Biochemist: The target is a putative tellurite resistance protein B-like protein from Chitinivorax, possibly one domain of it: MTPLPQNSPEAMARILAMLMMADGNMDDRELELLEKLKLYDIIGLSRKQFIEVLHQYCDELEASAEQDGTIHLVDRARIDELLDTIDEPKKRLLLCAMVLDLSKADADFSEVEMAIFTHMLDHWHLTLEDLETAFAGE

The starting design is a 91-residue minibinder: MSKKKSKKAKKAKQEVYSSFMDFGKEMAKEDKEKLKKDPNAKIFDPADVDFEEIKKELKPEMKKAGVSDEDFELFFKILKIFFLNAFNNLN

Backbone model:
Amino acid sequence: MTPLPQNSPEAMARILAMLMMADGNMDDRELELLEKLKLYDIIGLSRKQFIEVLHQYCDELEASAEQDGTIHLVDRARIDELLDTIDEPKKRLLLCAMVLDLSKADADFSEVEMAIFTHMLDHWHLTLEDLETAFAGE
Amino acid sequence: MSKKKSKKAKKAKQEVYSSFMDFGKEMAKEDKEKLKKDPNAKIFDPADVDFEEIKKELKPEMKKAGVSDEDFELFFKILKIFFLNAFNNLN
Repeated sequence: MTPLPQNSPEAMARILAMLMMADGNMDDRELELLEKLKLYDIIGLSRKQFIEVLHQYCDELEASAEQDGTIHLVDRARIDELLDTIDEPKKRLLLCAMVLDLSKADADFSEVEMAIFTHMLDHWHLTLEDLETAFAGE
Repeated sequence: MSKKKSKKAKKAKQEVYSSFMDFGKEMAKEDKEKLKKDPNAKIFDPADVDFEEIKKELKPEMKKAGVSDEDFELFFKILKIFFLNAFNNLN
């Protein structure tokens, strides 16, 4: 993947983009949901900047296509590479809290997306209790 | 932009998406039938799809449905990726 600055808004956005594309469905409602939940503000990106991250991520997926021209939206090595671009504990907790809010607000949040979220928690050695403790009283 | 135009554009994108995925499913089904008759049969290769020609044909219809050129560029890029991913899972 093209390197992004460690812990950057763009690095966080790329993880969200990967998650949103993972089940092979994405439409304008998902982008609208990010705005409704104020996730652009929390990350520190505009909607337009998030769309630019999506473009770049798609270009990189095409560049990493298999020899037969096929693409894997879910790939453990790629996911872990993206997750490792966020190493600040507070940003890891924040991103997981954002994904949890998205899962509660999105009736179409898929089993694939939930599996990736569970993997994010495991990869970063976090639990749902850690999220509740970190954001209690908010 | 009116909510009516936005709803028309979303519907048009969904119809294109569904048609494209149905095409992939049809090709995978035909491949399975060919391989039953001849294990060495030539099967569909997704690398042979002329995405640039398809994009060119779709662009005027998408514009007519209210999809901006910028929105169409992202949509088609994602559509291609979803097709190439889904075809792995169909075969």

Where do they meet?

Structural biologist: The binder's third helix lies across the target's M21, its helical stretch from I51 to E62, and two loops, G24 to D28 and Q67 to L73. Binder L74, I81 and F82 supply much of the packing, while lysines pair with acidic target residues. The structures are computed, and every effect on binding is a prediction from the modelled interface, not a measurement.

Biochemist: Were the binder to carry D45->K/A47->T/M62->L, how would it fare?

Structural biologist: Likely better, so this becomes the incumbent, the design each step builds on. Binder loop positions 45 and 47 only graze target D68 before and after, though neighbouring P46 gains target T70. Position 62, in the second helix, makes no lasting contact. Swapping negative for positive near D68 may help, but no substitution is isolated here.

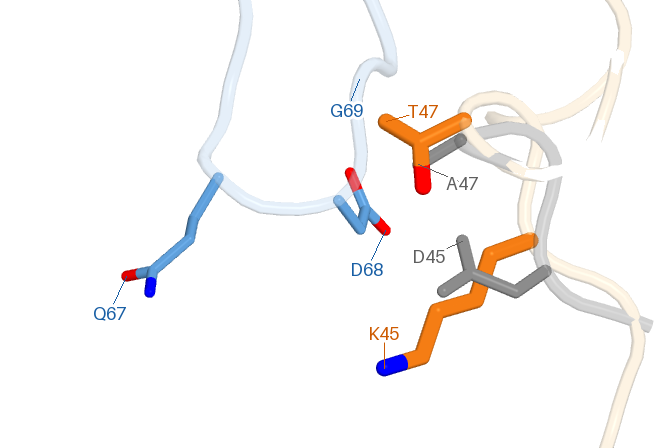
Binder D45->K/A47->T near target Q67, D68 and G69, with old side chains gray, new ones orange and target residues blue. Each close-up shows one of several predicted models, with close polar atoms joined by dashes; the description keeps to bonds found in a majority of the models.

Biochemist: Is the interaction reinforced by E73->Y/I81->V in the third helix?

Structural biologist: No, likely left as is, and the incumbent stays. Either residue at binder 73 just brushes target H55. The shorter V81 loses target L61 and E62 but keeps M21, C58 and I71, which apparently suffices.

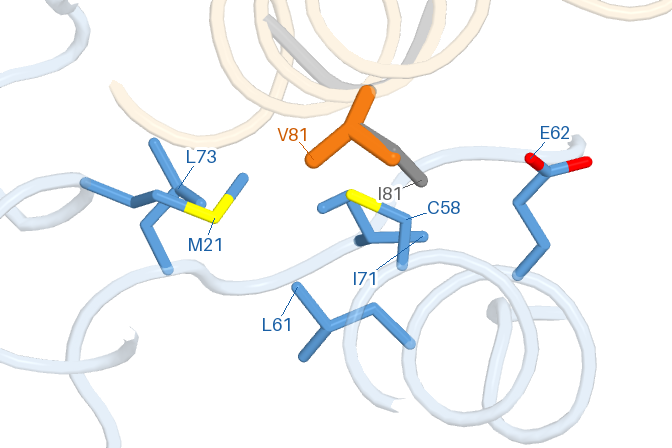
Binder I81->V among target M21, C58, L61, E62 and I71.

Biochemist: How does N89->D alter recognition?

Structural biologist: Predicted recognition is unchanged, so it is not kept. Neither residue, near the end of the third helix, holds a target contact.

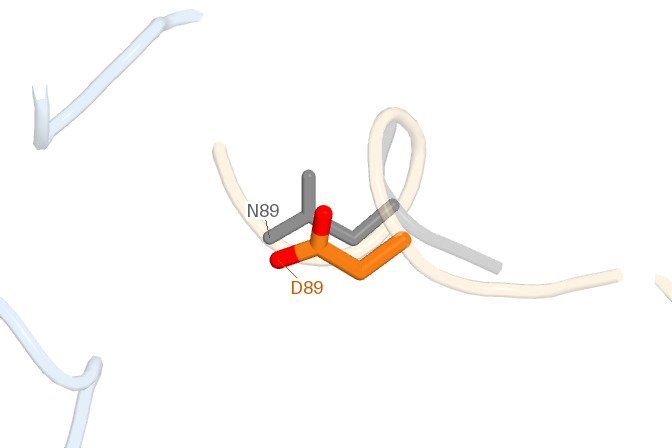
Binder N89->D, with no target residue close enough to draw.

Biochemist: How would the binder fare with F82->H?

Structural biologist: Likely on par, so F82 stays. Phenylalanine packs against target M21, G24 to M26, and L73. Histidine keeps the G24 to M26 packing and hydrogen-bonds to the backbone of M21 and G24, perhaps offsetting the lost nonpolar contact.

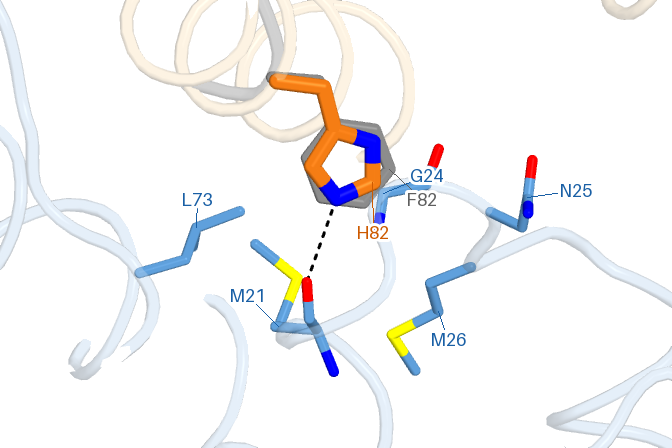
Binder F82->H beside target M21, G24, N25, M26 and L73.

Biochemist: Does L84->K strengthen the interaction?

Structural biologist: Yes, in the prediction, and it joins the incumbent. Lysine keeps leucine's packing and backbone hydrogen bond with target I71, adds packing on E62 and G69, and forms a salt bridge with E62. Its long chain and charged tip seem to suit this partly nonpolar, partly acidic spot. Binder K45 and T47 also settle against target D68, although a few contacts elsewhere go.

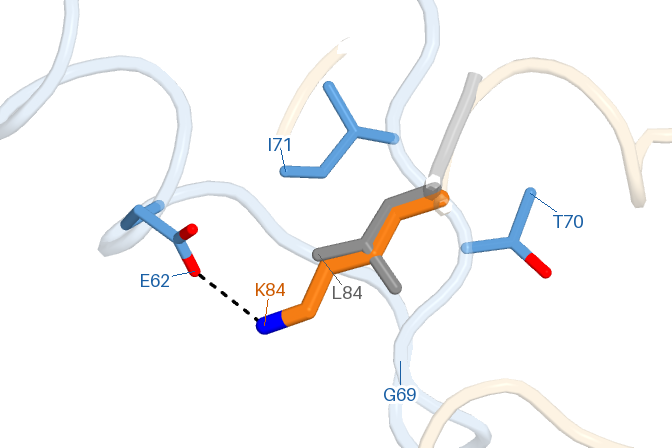
Binder L84->K beside target E62, G69, T70 and I71.

Biochemist: What does K10->N do to recognition?

Structural biologist: It is predicted to stay the same, and K10 remains. This first-helix lysine packs on target D28 and pairs with E32, whereas asparagine only skims D27 and D28. That salt bridge looks dispensable.

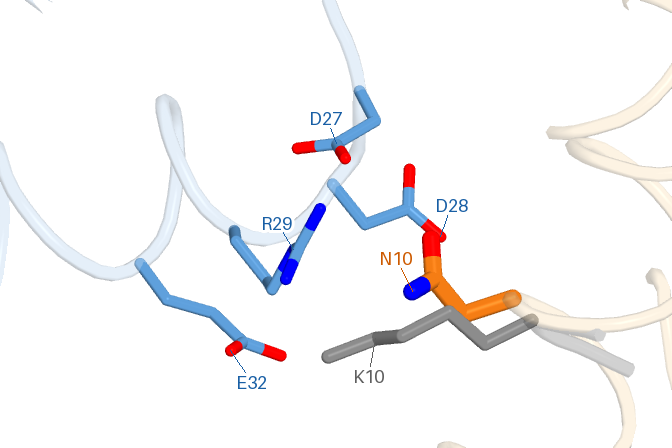
Binder K10->N near target D27, D28 and E32.

Biochemist: How would F82->N/F87->N/N88->V compare?

Structural biologist: Likely level with the incumbent, which stands. Binder N82 retains only target G24, with a hydrogen bond to its backbone. Position 87 loses a faint touch on target T70, while V88 adds T70 to its H72 contact. Gains may balance losses.

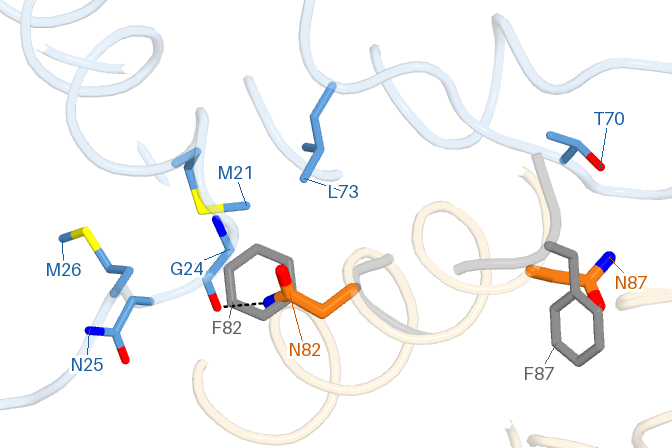
Binder F82->N/F87->N with target M21, G24 to M26, T70 and L73.

Biochemist: Is the interaction reinforced by F82->L/F87->M?

Structural biologist: No, likely unaffected, so neither is kept. Leucine reaches only target G24 and N25, and position 87 still grazes T70. The aromatic ring at 82 seems less necessary than its broad packing suggests.

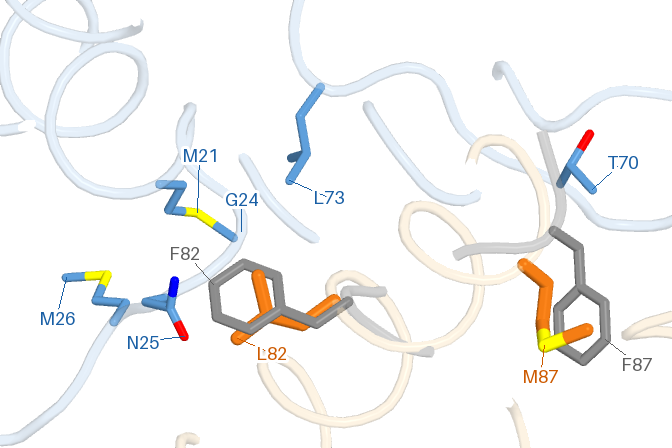
Binder F82->L/F87->M with target M21, G24 to M26, T70 and L73.

Biochemist: How does Y17->F/F82->S affect recognition?

Structural biologist: No change is predicted, and the incumbent holds. Without its hydroxyl, first-helix residue 17 loses its hydrogen bond to the target's G24 backbone. Serine 82 gives up most packing but bonds to that same backbone, possibly compensating.

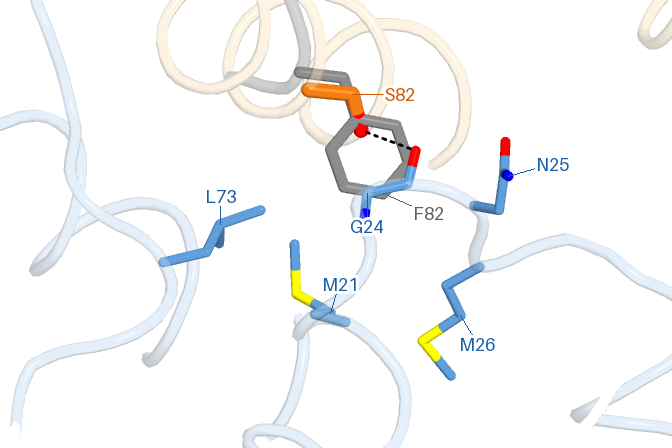
Binder F82->S beside target M21, G24, N25, M26 and L73.

Biochemist: Were the binder to carry P46->V/K84->F, how would it do?

Structural biologist: Likely worse, so both are dropped. Valine loses proline's packing on target G69. Phenylalanine still touches G69 and I71 but cannot pair with E62, and the backbone bond to I71 goes. The binder loop also releases D68. Either substitution could be responsible.

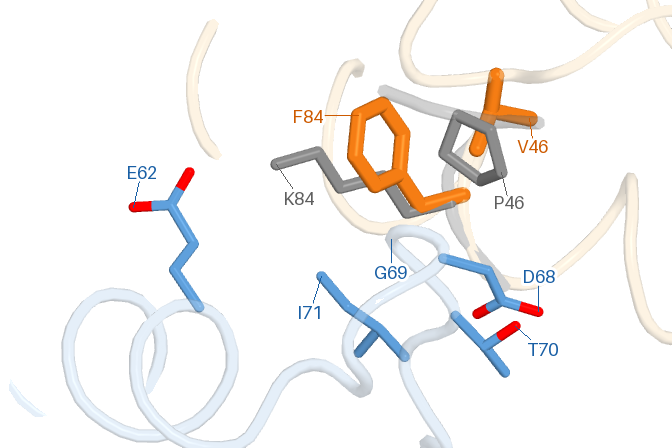
Binder P46->V/K84->F near target E62 and D68 to I71.

Biochemist: Does K13->F/I81->T/F82->M reinforce the interaction?

Structural biologist: No, it is likely much undermined, and the set is discarded. First-helix residue 13 loses its salt bridge to target D28. Threonine 81 keeps M21 and I71 but loses C58, L61 and E62, while M82 keeps M21, G24 and M26. Since position 82 tolerates so much, I suspect the lost charge or the polar residue at 81.

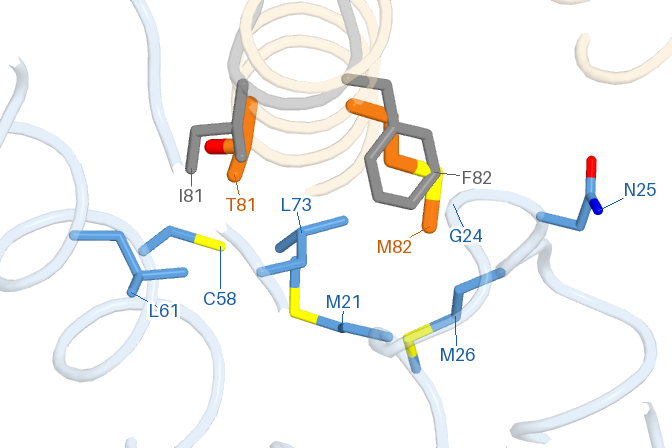
Binder I81->T/F82->M with target M21, G24 to M26, C58, L61 and L73.

Biochemist: How does Y17->L/K84->L change recognition?

Structural biologist: Predicted recognition worsens, so the incumbent stays. Binder L17 no longer reaches target G24. L84 holds I71 but loses E62 and G69, and the loop again leaves D68. This reverses the earlier gain at 84, though position 17 may contribute.

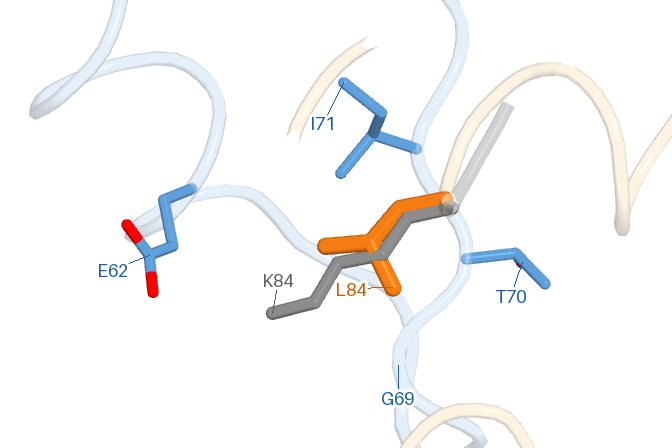
Binder K84->L beside target E62, G69, T70 and I71.

Biochemist: How would the binder fare with M21->N/L74->K/N85->K?

Structural biologist: Likely far worse, and none is kept. The complex has no reliable arrangement, so new contacts cannot be read. In the incumbent, binder L74 rests on target I51, L54 and H55, a largely nonpolar patch that may reject a charge, and N85 bonds to the L73 backbone. The binder's own M21, in the first helix, has no stable target contact but might support the fold.

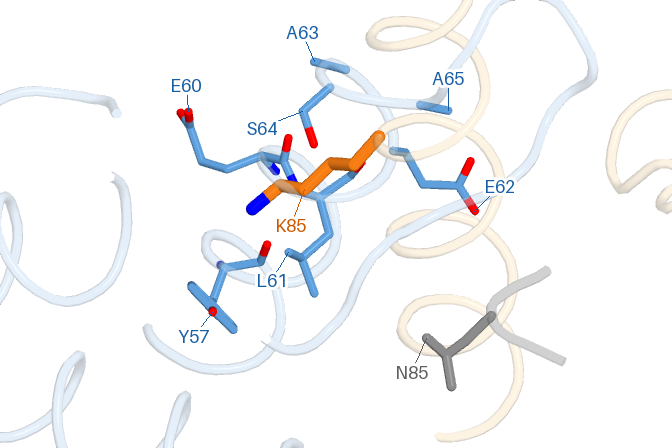
Binder N85->K, with the variant laid onto the earlier design's pose, near target Y57 and E60 to A65.

Biochemist: Is the interaction strengthened by I78->V/N85->K?

Structural biologist: No, likely weakened, so we leave them out. Third-helix residue 78 shifts from target M21 to M26. Lysine 85 still packs on L73 but loses asparagine's hydrogen bond to its backbone. A short amide may fit better there, though the two effects are not separated.

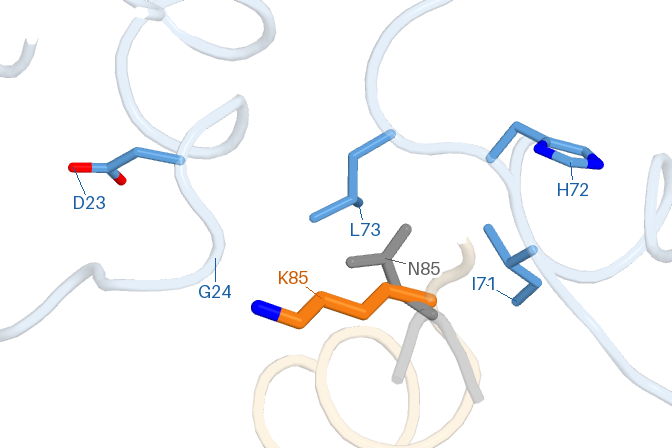
Binder N85->K near target D23, G24, I71, H72 and L73.

Biochemist: What happens to recognition with T47->L/E73->T/L74->Q?

Structural biologist: It is predicted to worsen sharply, and the incumbent remains. Again the binder's placement is uncertain. The substitutions replace T47, which bonds to target D68, the peripheral E73, and L74. Both variants with a polar residue at 74 behave this way, which implicates the leucine without proving its role.

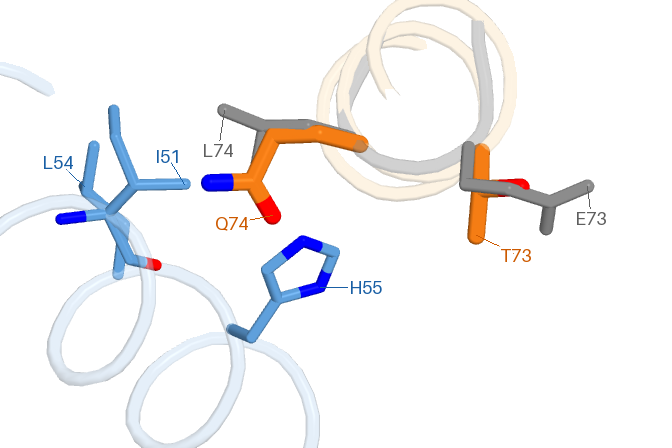
Binder E73->T/L74->Q, with the variant laid onto the earlier design's pose, near target I51, L54 and H55.

Biochemist: How would K45->N compare?

Structural biologist: Likely worse, so K45 stays. Lysine packs against target D68, while asparagine hardly reaches it, and binder T47 loses its hydrogen bonds and packing there too. A long, positive side chain probably helps hold the two loops together.

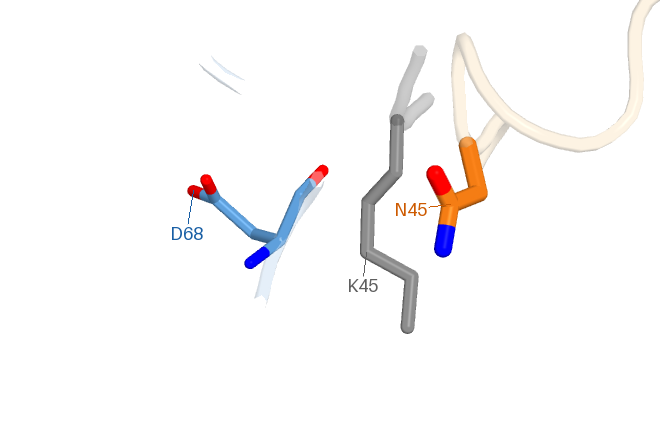
Binder K45->N beside target D68.

Biochemist: Is the interaction reinforced by I78->K/N88->A?

Structural biologist: Yes, likely reinforced, and both are kept. Residue 78 moves from target M21 to M26, and alanine preserves the H72 contact. Binder L79 gains M26, P46 gains T70, and N85 switches its hydrogen bond from the L73 backbone to I71, while L74 loses I51. Valine at 78 also reaches M26, so that shift alone does not explain the gain, and neither substitution is isolated.

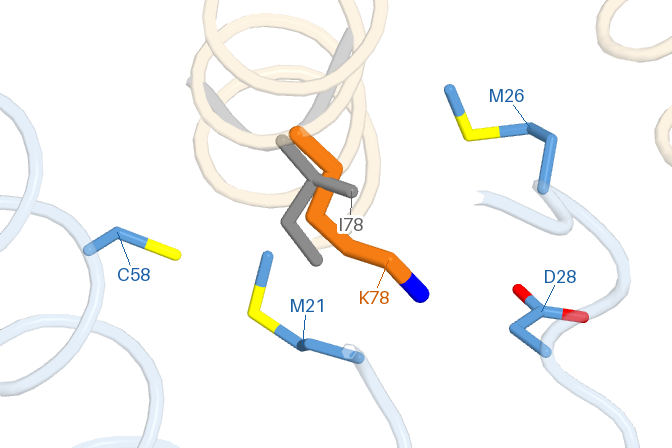
Binder I78->K with target M21, M26, D28 and C58.

Biochemist: Which design comes out best overall?

Structural biologist: This one, carrying D45->K/A47->T/M62->L/I78->K/L84->K/N88->A, is predicted to be far better than the start, with a confidently modelled interface: MSKKKSKKAKKAKQEVYSSFMDFGKEMAKEDKEKLKKDPNAKIFKPTDVDFEEIKKELKPELKKAGVSDEDFELFFKKLKIFFKNAFANLN

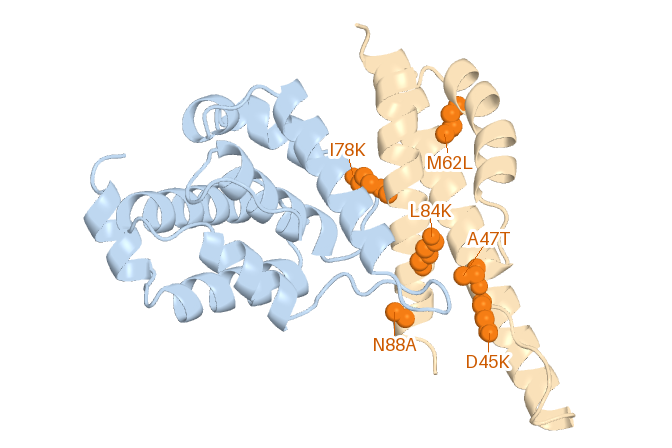
The final complex, with the target pale blue, the binder pale orange and side chains that differ from the start as orange spheres.

Biochemist: So what does this target want from a binder?

Structural biologist: The predictions favor a helix with nonpolar anchors and well-placed lysines. The clearest cases are binder K84, which pairs with target E62 while lying along I71, and K45, against D68. Less directly, they favor leucine at 74 against L54 and H55, isoleucine or valine at 81 against M21 and C58, and asparagine at 85 for backbone hydrogen bonding. K13 and K77 keep their salt bridges to D28 and D59, and K78 with A88 is favored as a pair.

Position 82 accepts varied side chains, and 10 and 89 tolerate the substitutions tried. Avoid nonpolar replacements for K84 and asparagine at 45. Be wary of polar residues at 74 or 81, lysine at 85 and losing K13, though those warnings rest on combined substitutions.